Designing a minibinder against a Coprobacillus MPN domain protein

A binder at this site faces a mixed chemical problem. Hydrophobic side chains from two target helices lie beside charged ones, so a partner has to cover a greasy surface while accommodating polar groups that are otherwise surrounded by water. The target is an MPN domain-containing protein from Coprobacillus cateniformis, and the binder is a helical miniprotein of 68 residues.

Target sequence: MNKLDRIKEFLINDIHLSKEAEEVVLLIGLDTQLNMTGFFEVSRGSIEESLCVPRDVFKRLLLANASAFVIAHNHPSENPEPSLEDINNARALREASEIMGIKMVDYLIAAGDNIISFKKENIF

Starting binder sequence: MTIKEYILSAKNIEEASERFRGKLGENIQAHHDGKITDKEYLEALDKFLDILLLLIVRYPREAAEAAQ

Structure prediction before any mutation:
């Protein structure tokens, strides 16, 4: 099982991200070998103040000595379809990641028993 | 010249990003080597994150300029 599959399994089997009753956004920091260097809840619920903004994401990543990262969130509705807001947020983070030199490996949506990968869906 | 002025005086986003990563990398290495304290490093990171936000809002400046 590759390291990205381990991250997906961790999110489903240990964190139970798809089972959260609220929308939860998680940030997973990674080293150059894709080992986790940090794990953070960056937002929960419909909290406009807790937008996943690049500043907060990259501060956490720098403090965790991360070389790469994954963003993940759930849809409590179990609808896997990314919203336009989800797509725009992922693209803003990717743009920031290129300036920072910290690789955005993927953006994941957990919905029911499935994880949707933005990288696999060619969204970015 | 300050780090902010150095980075923001770049000709384009590619050069600005290169300057940004270079200066950030110097601070990361200095902290790793014990040449700056944890407090000094945190203060520097906040300044780099301010610069990141400025770089994000600027683009595409060159494309907009050409269209005028």
């Amino acid at each position: 099982m590759n390291k990205l599959d381990r991250i997906k399994e961790f999110l489903i089997n240990d964190i139970h991200l798809s089972k959260e009753a609220e929308e939860v956004v998680l940030l997973i920091g990674l080293d150059t070998q894709l080992n986790m260097t940090g794990f953070f809840e960056v937002s929960r619920g419909s909290i406009e103040e807790s937008l996943c903004v690049p500043r907060d994401v990259f501060k956490r990543l720098l403090l965790a000595n991360a070389s790469a990262f994954v963003i993940a969130h759930n849809h409590p509705s179990e609808n896997p379809e990314p919203s336009l807001e989800d797509i725009n947020n992922a693209r803003a983070l990717r743009e920031a990641s290129e300036i920072m030199g910290i690789k955005m490996v993927d953006y994941l949506i957990a919905a029911g028993d499935n994880i949707i990968s933005f990288k696999k869906e060619n969204i970015f | 010249m300050t780090i902010k002025e150095y980075i923001l005086s770049a000709k384009n986003i590619e050069e600005a990003s290169e300057r940004f990563r270079g200066k950030l990398g110097e601070n990361i290495q200095a902290h790793h080597d014990g040449k700056i304290t944890d407090k000094e490093y945190l203060e520097a990171l906040d300044k780099f994150l301010d610069i990141l936000l400025l770089l994000i809002v600027r683009y595409p400046r060159e494309a907009a300029e050409a269209a005028q």

All structures and binding effects described here come from computation, and none is an experimental finding.

At the start, the binder's second helix lays Ile13, Phe20, Arg21 and Leu24 across target Leu62, Ile99 and Met100. Its third helix supplies Leu42, Leu45, Leu49, Leu52, Leu55 and Ile56, which extend the coverage to target Phe58, Leu63 and Ala96. Binder Asp46 forms salt bridges with target Arg55 and Lys59, and binder Asp50 also pairs with that arginine. Each candidate is made from, and compared with, the parent sequence, meaning the best design so far. Mutations always refer to the binder.

The first candidate changes leucine 52 to phenylalanine and leucine 55 to tyrosine. Under these mutations, the predicted interface becomes weaker. Phe52 touches the same target residues as the leucine did: Phe58, Ala96, Ile99 and Met100. Tyr55, however, gives up the contact with target Ile99, and binder Ile56 leaves target Ala96. The lost contacts cast suspicion on the tyrosine, but a double mutation cannot assign blame. The parent sequence stays.

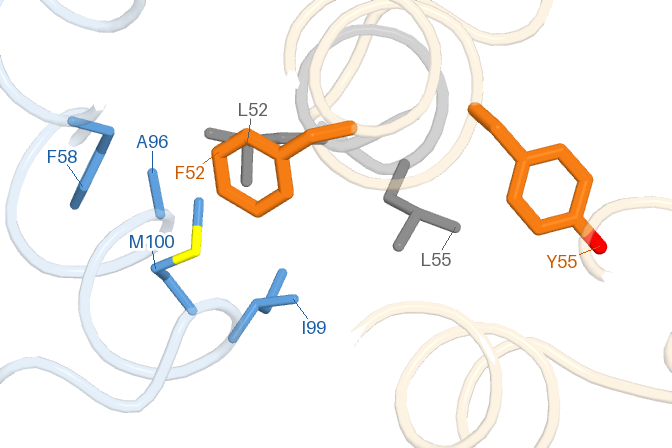
Leucine 52 to phenylalanine and leucine 55 to tyrosine near target Phe58, Ala96, Ile99 and Met100, with old side chains gray, new ones orange and target residues blue. Throughout, dashed lines are the polar contacts of just the one model drawn; the text goes by what most predictions agree on, which may be fewer bonds.

Changing leucine 52 to isoleucine is predicted to make the binder grip the target less well. Isoleucine has the same atoms but branches closer to the backbone. It keeps target Ala96, Ile99 and Met100 and no longer reaches Phe58, while binder Ile56 gains a contact with target Glu95. Shape appears to matter here as well as hydrophobicity, and the mutation is dropped.

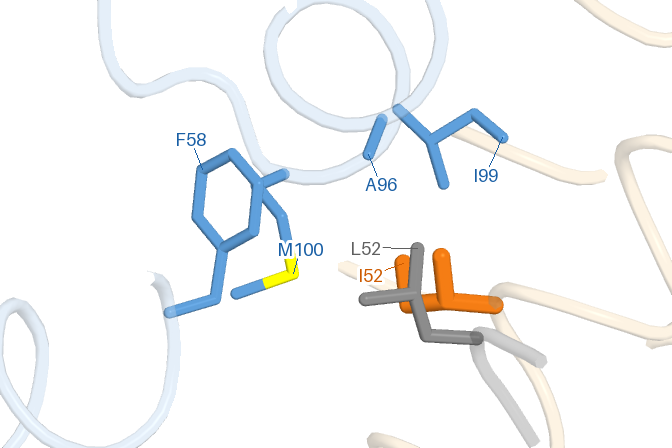
Leucine 52 to isoleucine, with target Phe58, Ala96, Ile99 and Met100.

Following leucine 55 to tryptophan, the modelled complex is much less stable. The leucine rests against target Ile99, whereas the tryptophan version cannot be placed reliably on the target. A large, rigid indole probably needs more room than this position offers, so leucine remains.

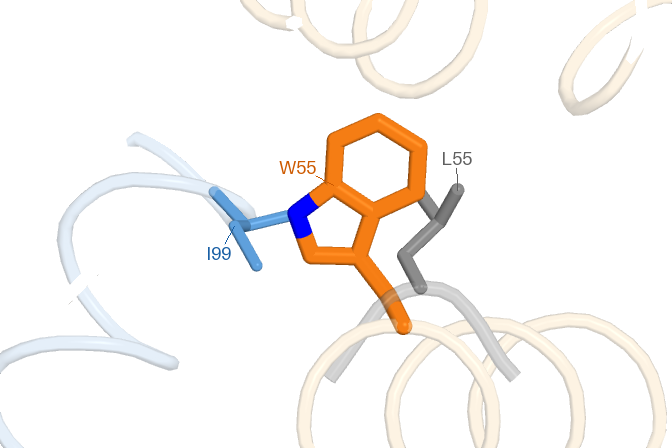
Leucine 55 to tryptophan beside target Ile99.

With asparagine 27 changed to leucine, the predicted interface is neither stronger nor weaker. Neither side chain makes a lasting contact with the target, although binder Leu45 loses touch with target Leu63. A hydrophobic group has little to offer if it finds no partner, and the parent sequence is unchanged.

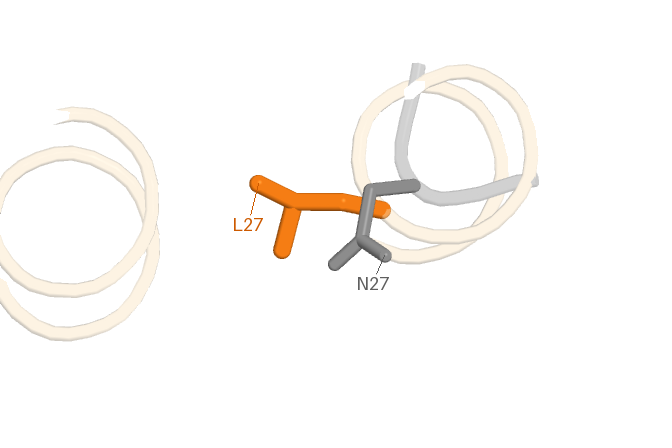
Asparagine 27 to leucine, with no target residue near enough to be drawn.

Mutating isoleucine 56 to aspartate leaves expected binding about the same. The isoleucine's contact with target Ala96 disappears, as does that of binder Leu45 with target Leu63. Meanwhile binder Arg61 forms a salt bridge with target Glu95, and binder Arg21 reaches target Gly101. These gains may offset the losses, but the mutation is not kept.

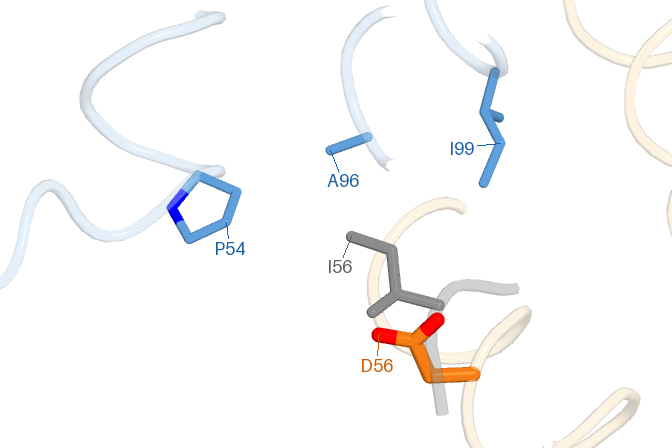
Isoleucine 56 to aspartate, with target Pro54, Ala96 and Ile99.

After leucine 49 to proline, the computed complex is far less stable. The leucine lies against target Arg55, Phe58 and Lys59, and with proline no dependable binding arrangement emerges. Proline lacks the backbone NH needed for helical hydrogen bonding, so it probably distorts the third helix as well as removing a packing group. It is rejected.

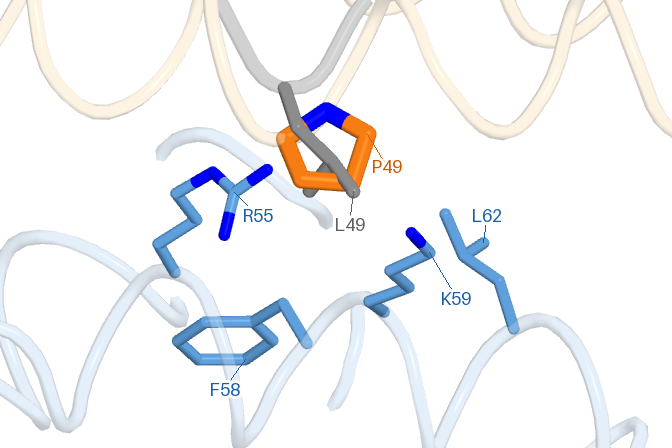
Leucine 49 to proline, with target Arg55, Phe58, Lys59 and Leu62.

The next candidate combines arginine 21 to phenylalanine with leucine 42 to tyrosine, and the predicted interface becomes much weaker. In the parent sequence, Arg21 donates a hydrogen bond to the backbone of target Glu98 and leans on Met100, while Leu42 touches target Leu63. The mutant's position on the target is uncertain. Phenylalanine cannot supply that hydrogen bond and tyrosine may crowd its surroundings, but their effects cannot be separated. Neither is retained.

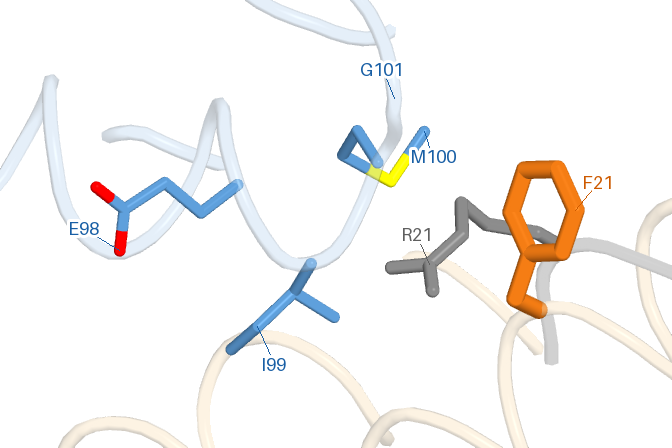
Arginine 21 to phenylalanine, with target Glu98, Ile99, Met100 and Gly101.

Aspartate 46 to asparagine makes little difference to predicted binding. The salt bridges with target Arg55 and Lys59 become hydrogen bonds to the same residues. A neutral amide can apparently stand in for the carboxylate, since its oxygen still accepts hydrogen bonds. With no gain, the parent sequence keeps aspartate.

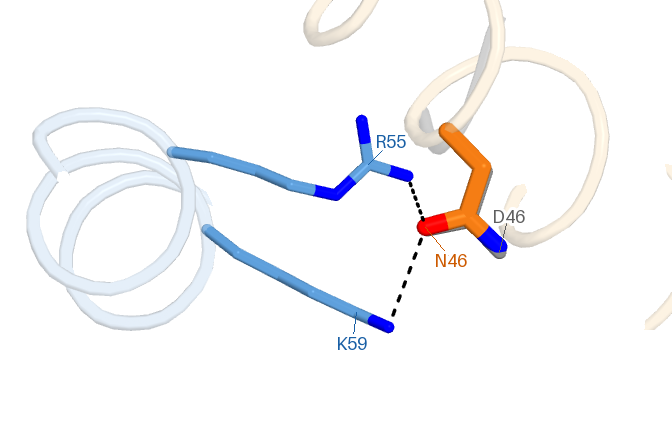
Aspartate 46 to asparagine, facing target Arg55 and Lys59.

Following leucine 49 to tryptophan together with leucine 52 to valine, the modelled complex is about equally stable. Trp49 keeps target Arg55 and Phe58, releases Lys59 and spreads onto Pro54 and Ala96. The smaller Val52 holds target Ala96 and Ile99 but loses Phe58 and Met100, and binder Leu45 and Ile56 adjust their contacts. The packing seems to be redistributed without net benefit, and the pair is set aside.

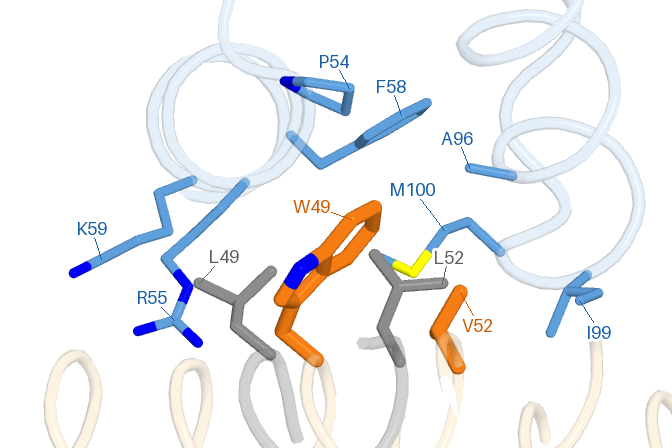
Leucine 49 to tryptophan and leucine 52 to valine, with target Pro54, Arg55, Phe58, Lys59, Ala96, Ile99 and Met100.

Under leucine 55 to phenylalanine, the computed interface is much weaker. The ring still touches target Ile99, but binder Ile56 loses target Ala96, a small change that hardly explains so large a penalty. Every candidate with an aromatic residue at position 55 has now fared worse, which suggests that a ring fits poorly here. Leucine stays.

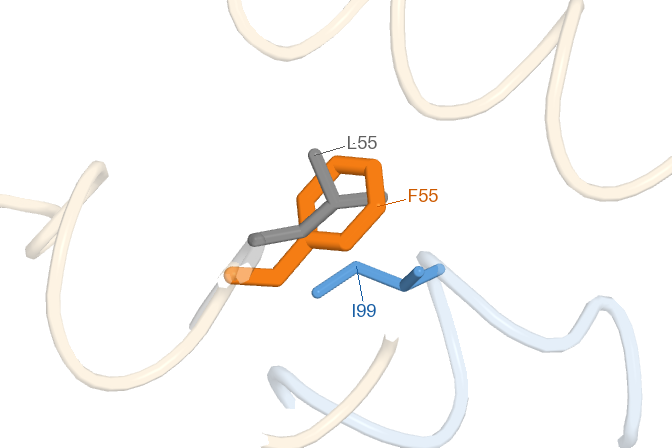
Leucine 55 to phenylalanine beside target Ile99.

Leucine 52 to valine, on its own, is expected to leave binding essentially unchanged. Valine keeps target Ala96, Ile99 and Met100 and loses Phe58, just as isoleucine did. Losing Phe58 therefore cannot by itself account for the isoleucine result, and the contacts do not explain why the two differ. The parent sequence stands.

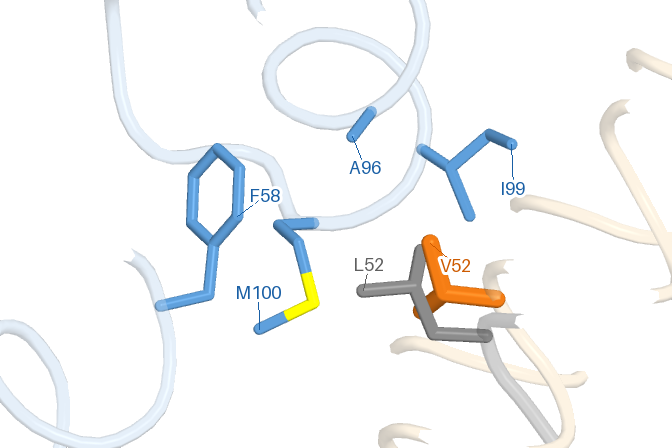
Leucine 52 to valine, with target Phe58, Ala96, Ile99 and Met100.

With leucine 45 changed to lysine, the predicted complex is far less stable. The leucine nestles against target Leu62 and Leu63, and the lysine version has no trustworthy placement. The likely cost is stripping water from a charged group among hydrocarbon side chains, perhaps with added repulsion from target Lys59. The mutation is discarded.

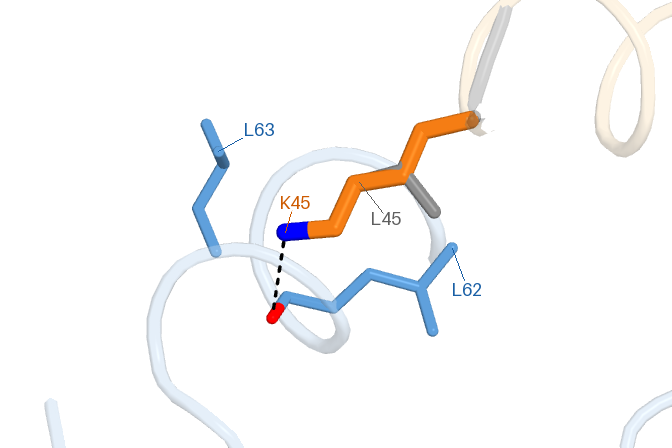
Leucine 45 to lysine, with target Leu62 and Leu63.

Under aspartate 46 to glutamate combined with tyrosine 59 to lysine, the predicted interface becomes stronger. Glu46 preserves the salt bridges to target Arg55 and Lys59 and adds a hydrogen bond, involving backbone, with the arginine. Binder Tyr59 had no persistent target contact, but the lysine replacing it pairs with target Glu98 and lays its hydrocarbon stem against Ile99. Either mutation could contribute, and both enter the parent sequence.

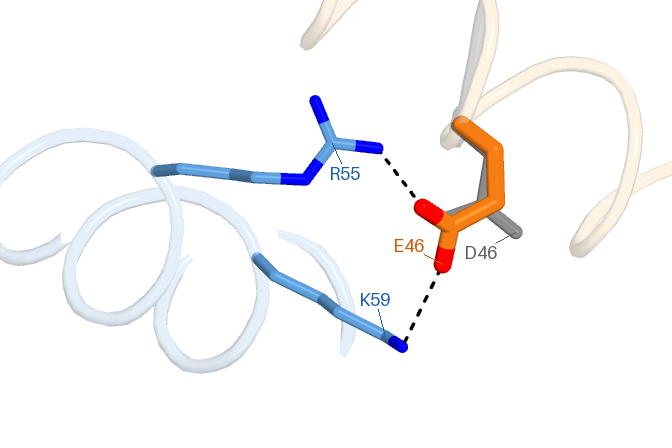
Aspartate 46 to glutamate, facing target Arg55 and Lys59.

Changing the new glutamate 46 to lysine is predicted to weaken binding. The salt bridges and hydrogen bond vanish, leaving only a glancing contact with target Arg55. Binder Lys59 gains a contact with target Glu95, but that does not rescue the candidate. Aspartate, asparagine and glutamate all offer oxygen to the target's positive groups, whereas lysine presumably repels them. Glutamate remains.

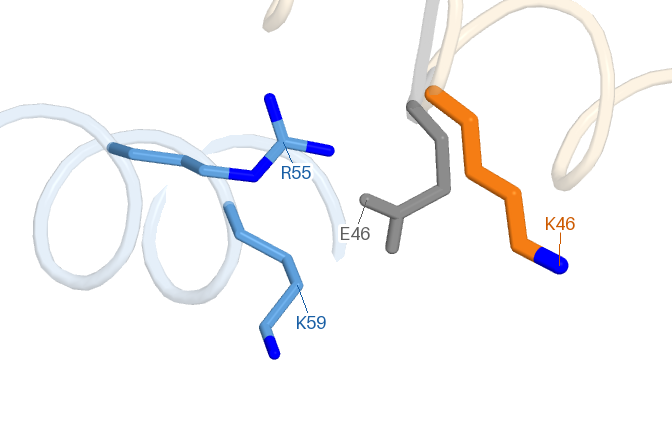
Glutamate 46 to lysine, facing target Arg55 and Lys59.

Following leucine 53 to glutamate, the modelled complex is more stable. In the parent sequence, Leu53 merely rests against target Arg55. Glutamate keeps that contact and adds a salt bridge, serving both the hydrocarbon stem and the charged tip of the arginine. Binder Lys59 also pairs with target Glu95, while binder Leu52 loses target Ala96. Better charge matching is the probable source of the gain, and Glu53 is carried forward.

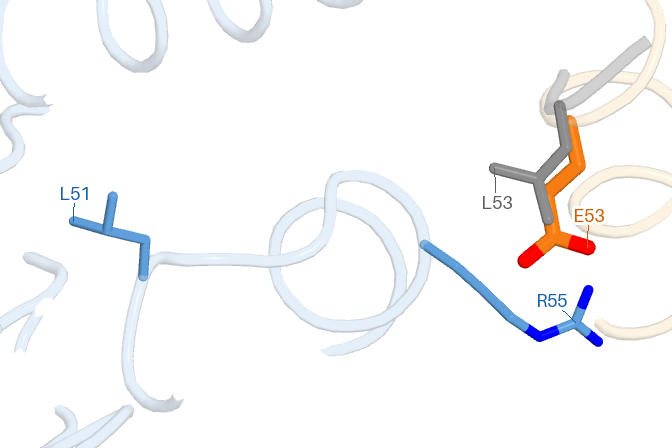
Leucine 53 to glutamate, with target Leu51 and Arg55.

When glutamate 46 is returned to aspartate, the predicted interface is about as strong as before. The shorter acid keeps its salt bridges to target Arg55 and Lys59. The backbone hydrogen bond goes, as do the contacts of binder Leu45 with target Leu63 and binder Leu52 with target Phe58. This suggests that lysine at binder position 59 supplied most of the earlier paired gain, although Glu53 has since changed the context. The parent sequence keeps Glu46.

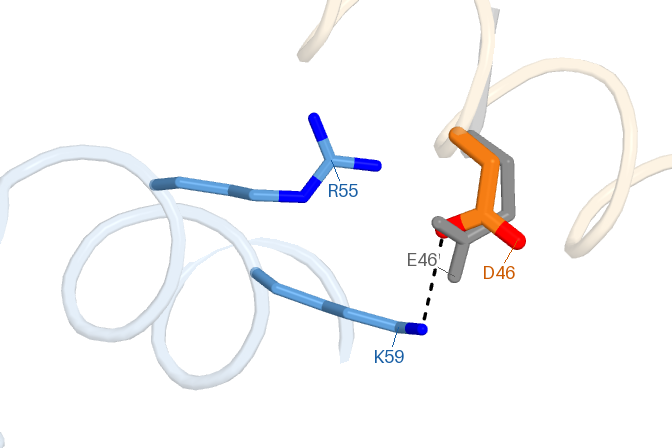
Glutamate 46 to aspartate, facing target Arg55 and Lys59.

Leucine 52 to phenylalanine, now without a companion mutation, is predicted to improve binding. The leucine in the current parent sequence touches target Phe58, Ile99 and Met100. The ring keeps these, recovers Ala96 and reaches Pro54, although binder Leu42 loses target Leu63 and binder Leu49 loses target Phe58. Phenylalanine appears to fill this hydrophobic patch more completely, and it joins the parent sequence. Its poor showing in the first candidate may reflect the accompanying tyrosine, though the surrounding sequence also differed.

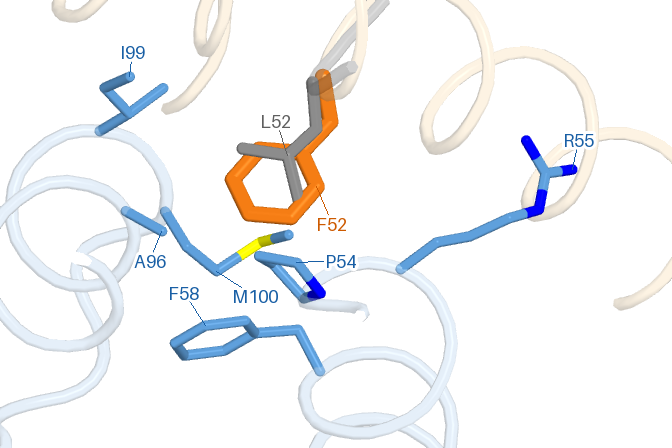
Leucine 52 to phenylalanine, with target Pro54, Arg55, Phe58, Ala96, Ile99 and Met100.

After phenylalanine 20 to tyrosine, the computed complex is about equally stable. Either ring lies against target Met100, and the added hydroxyl finds no hydrogen-bonding partner on the target. Binder Ser17 loses its contact with target Ile99, apparently at little cost. The mutation is not adopted.

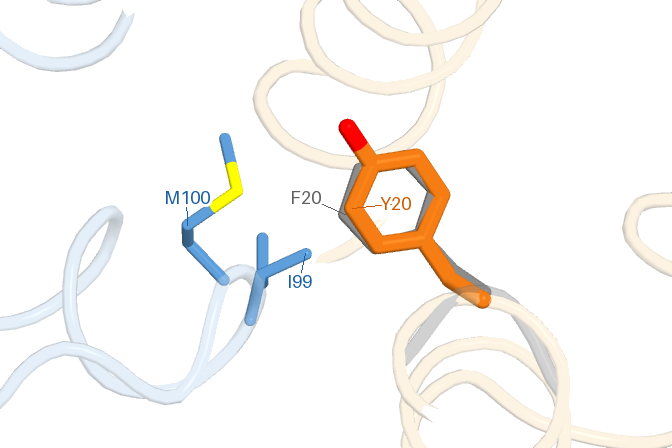
Phenylalanine 20 to tyrosine, with target Ile99 and Met100.

Under leucine 24 to threonine, the predicted interface is neither stronger nor weaker. The shorter, more polar side chain no longer reaches target Leu62. That contact may be dispensable because binder Leu45 also covers the same residue. The parent sequence keeps its leucine.

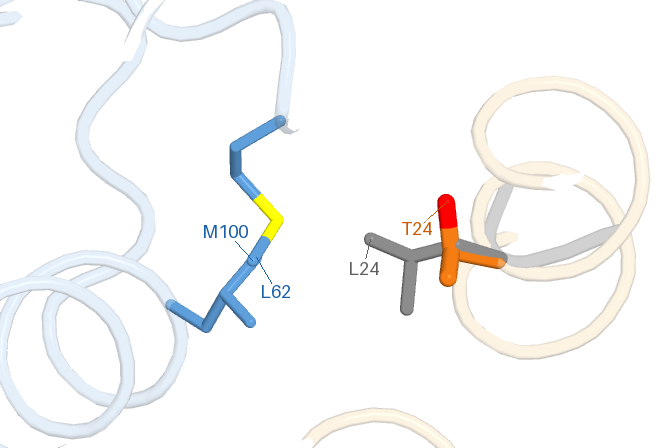
Leucine 24 to threonine, with target Leu62 and Met100.

The best design overall carries aspartate 46 to glutamate, leucine 52 to phenylalanine, leucine 53 to glutamate and tyrosine 59 to lysine. It is predicted to bind far better than the starting design, and its interface is modelled with confidence.

Final binder sequence: MTIKEYILSAKNIEEASERFRGKLGENIQAHHDGKITDKEYLEALEKFLDIFELLIVRKPREAAEAAQ

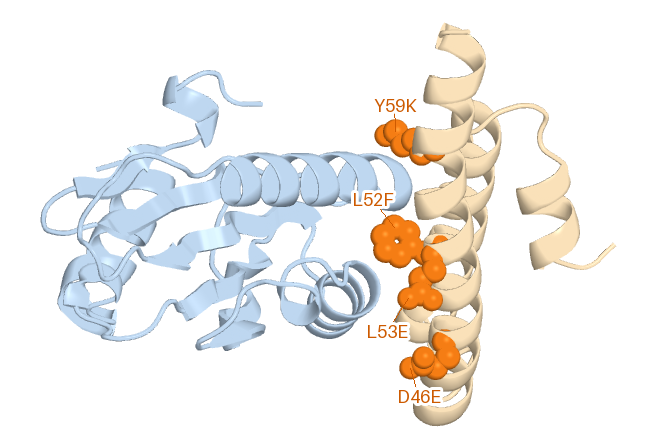
The whole final complex, with the target pale blue, the binder pale orange and side chains that differ from the start as orange spheres.

For this target, the predictions favor a hydrophobic center flanked by complementary charges. In the center, binder Phe52 spans target Pro54, Phe58, Ala96, Ile99 and Met100. Leucine suits binder position 45 against target Leu62 and Leu63, and position 55 against target Ile99. Binder position 49 is served by a hydrophobic residue compatible with a helix. Binder Arg21, which hydrogen bonds to the backbone of target Glu98 and Ile99, seems worth preserving, though it was never changed alone.

On one flank, target Arg55 and Lys59 call for oxygen-bearing partners: glutamate at binder position 53, alongside Asp50, and an acid or asparagine at position 46. On the other, target Glu95 and Glu98 are matched by lysine at binder position 59. Binder positions 20, 24, 27 and 56 tolerate the substitutions tried. The predictions argue against aromatic rings at binder position 55, isoleucine at 52, proline at 49, lysine at 45 or 46, and the combination of phenylalanine at 21 with tyrosine at 42.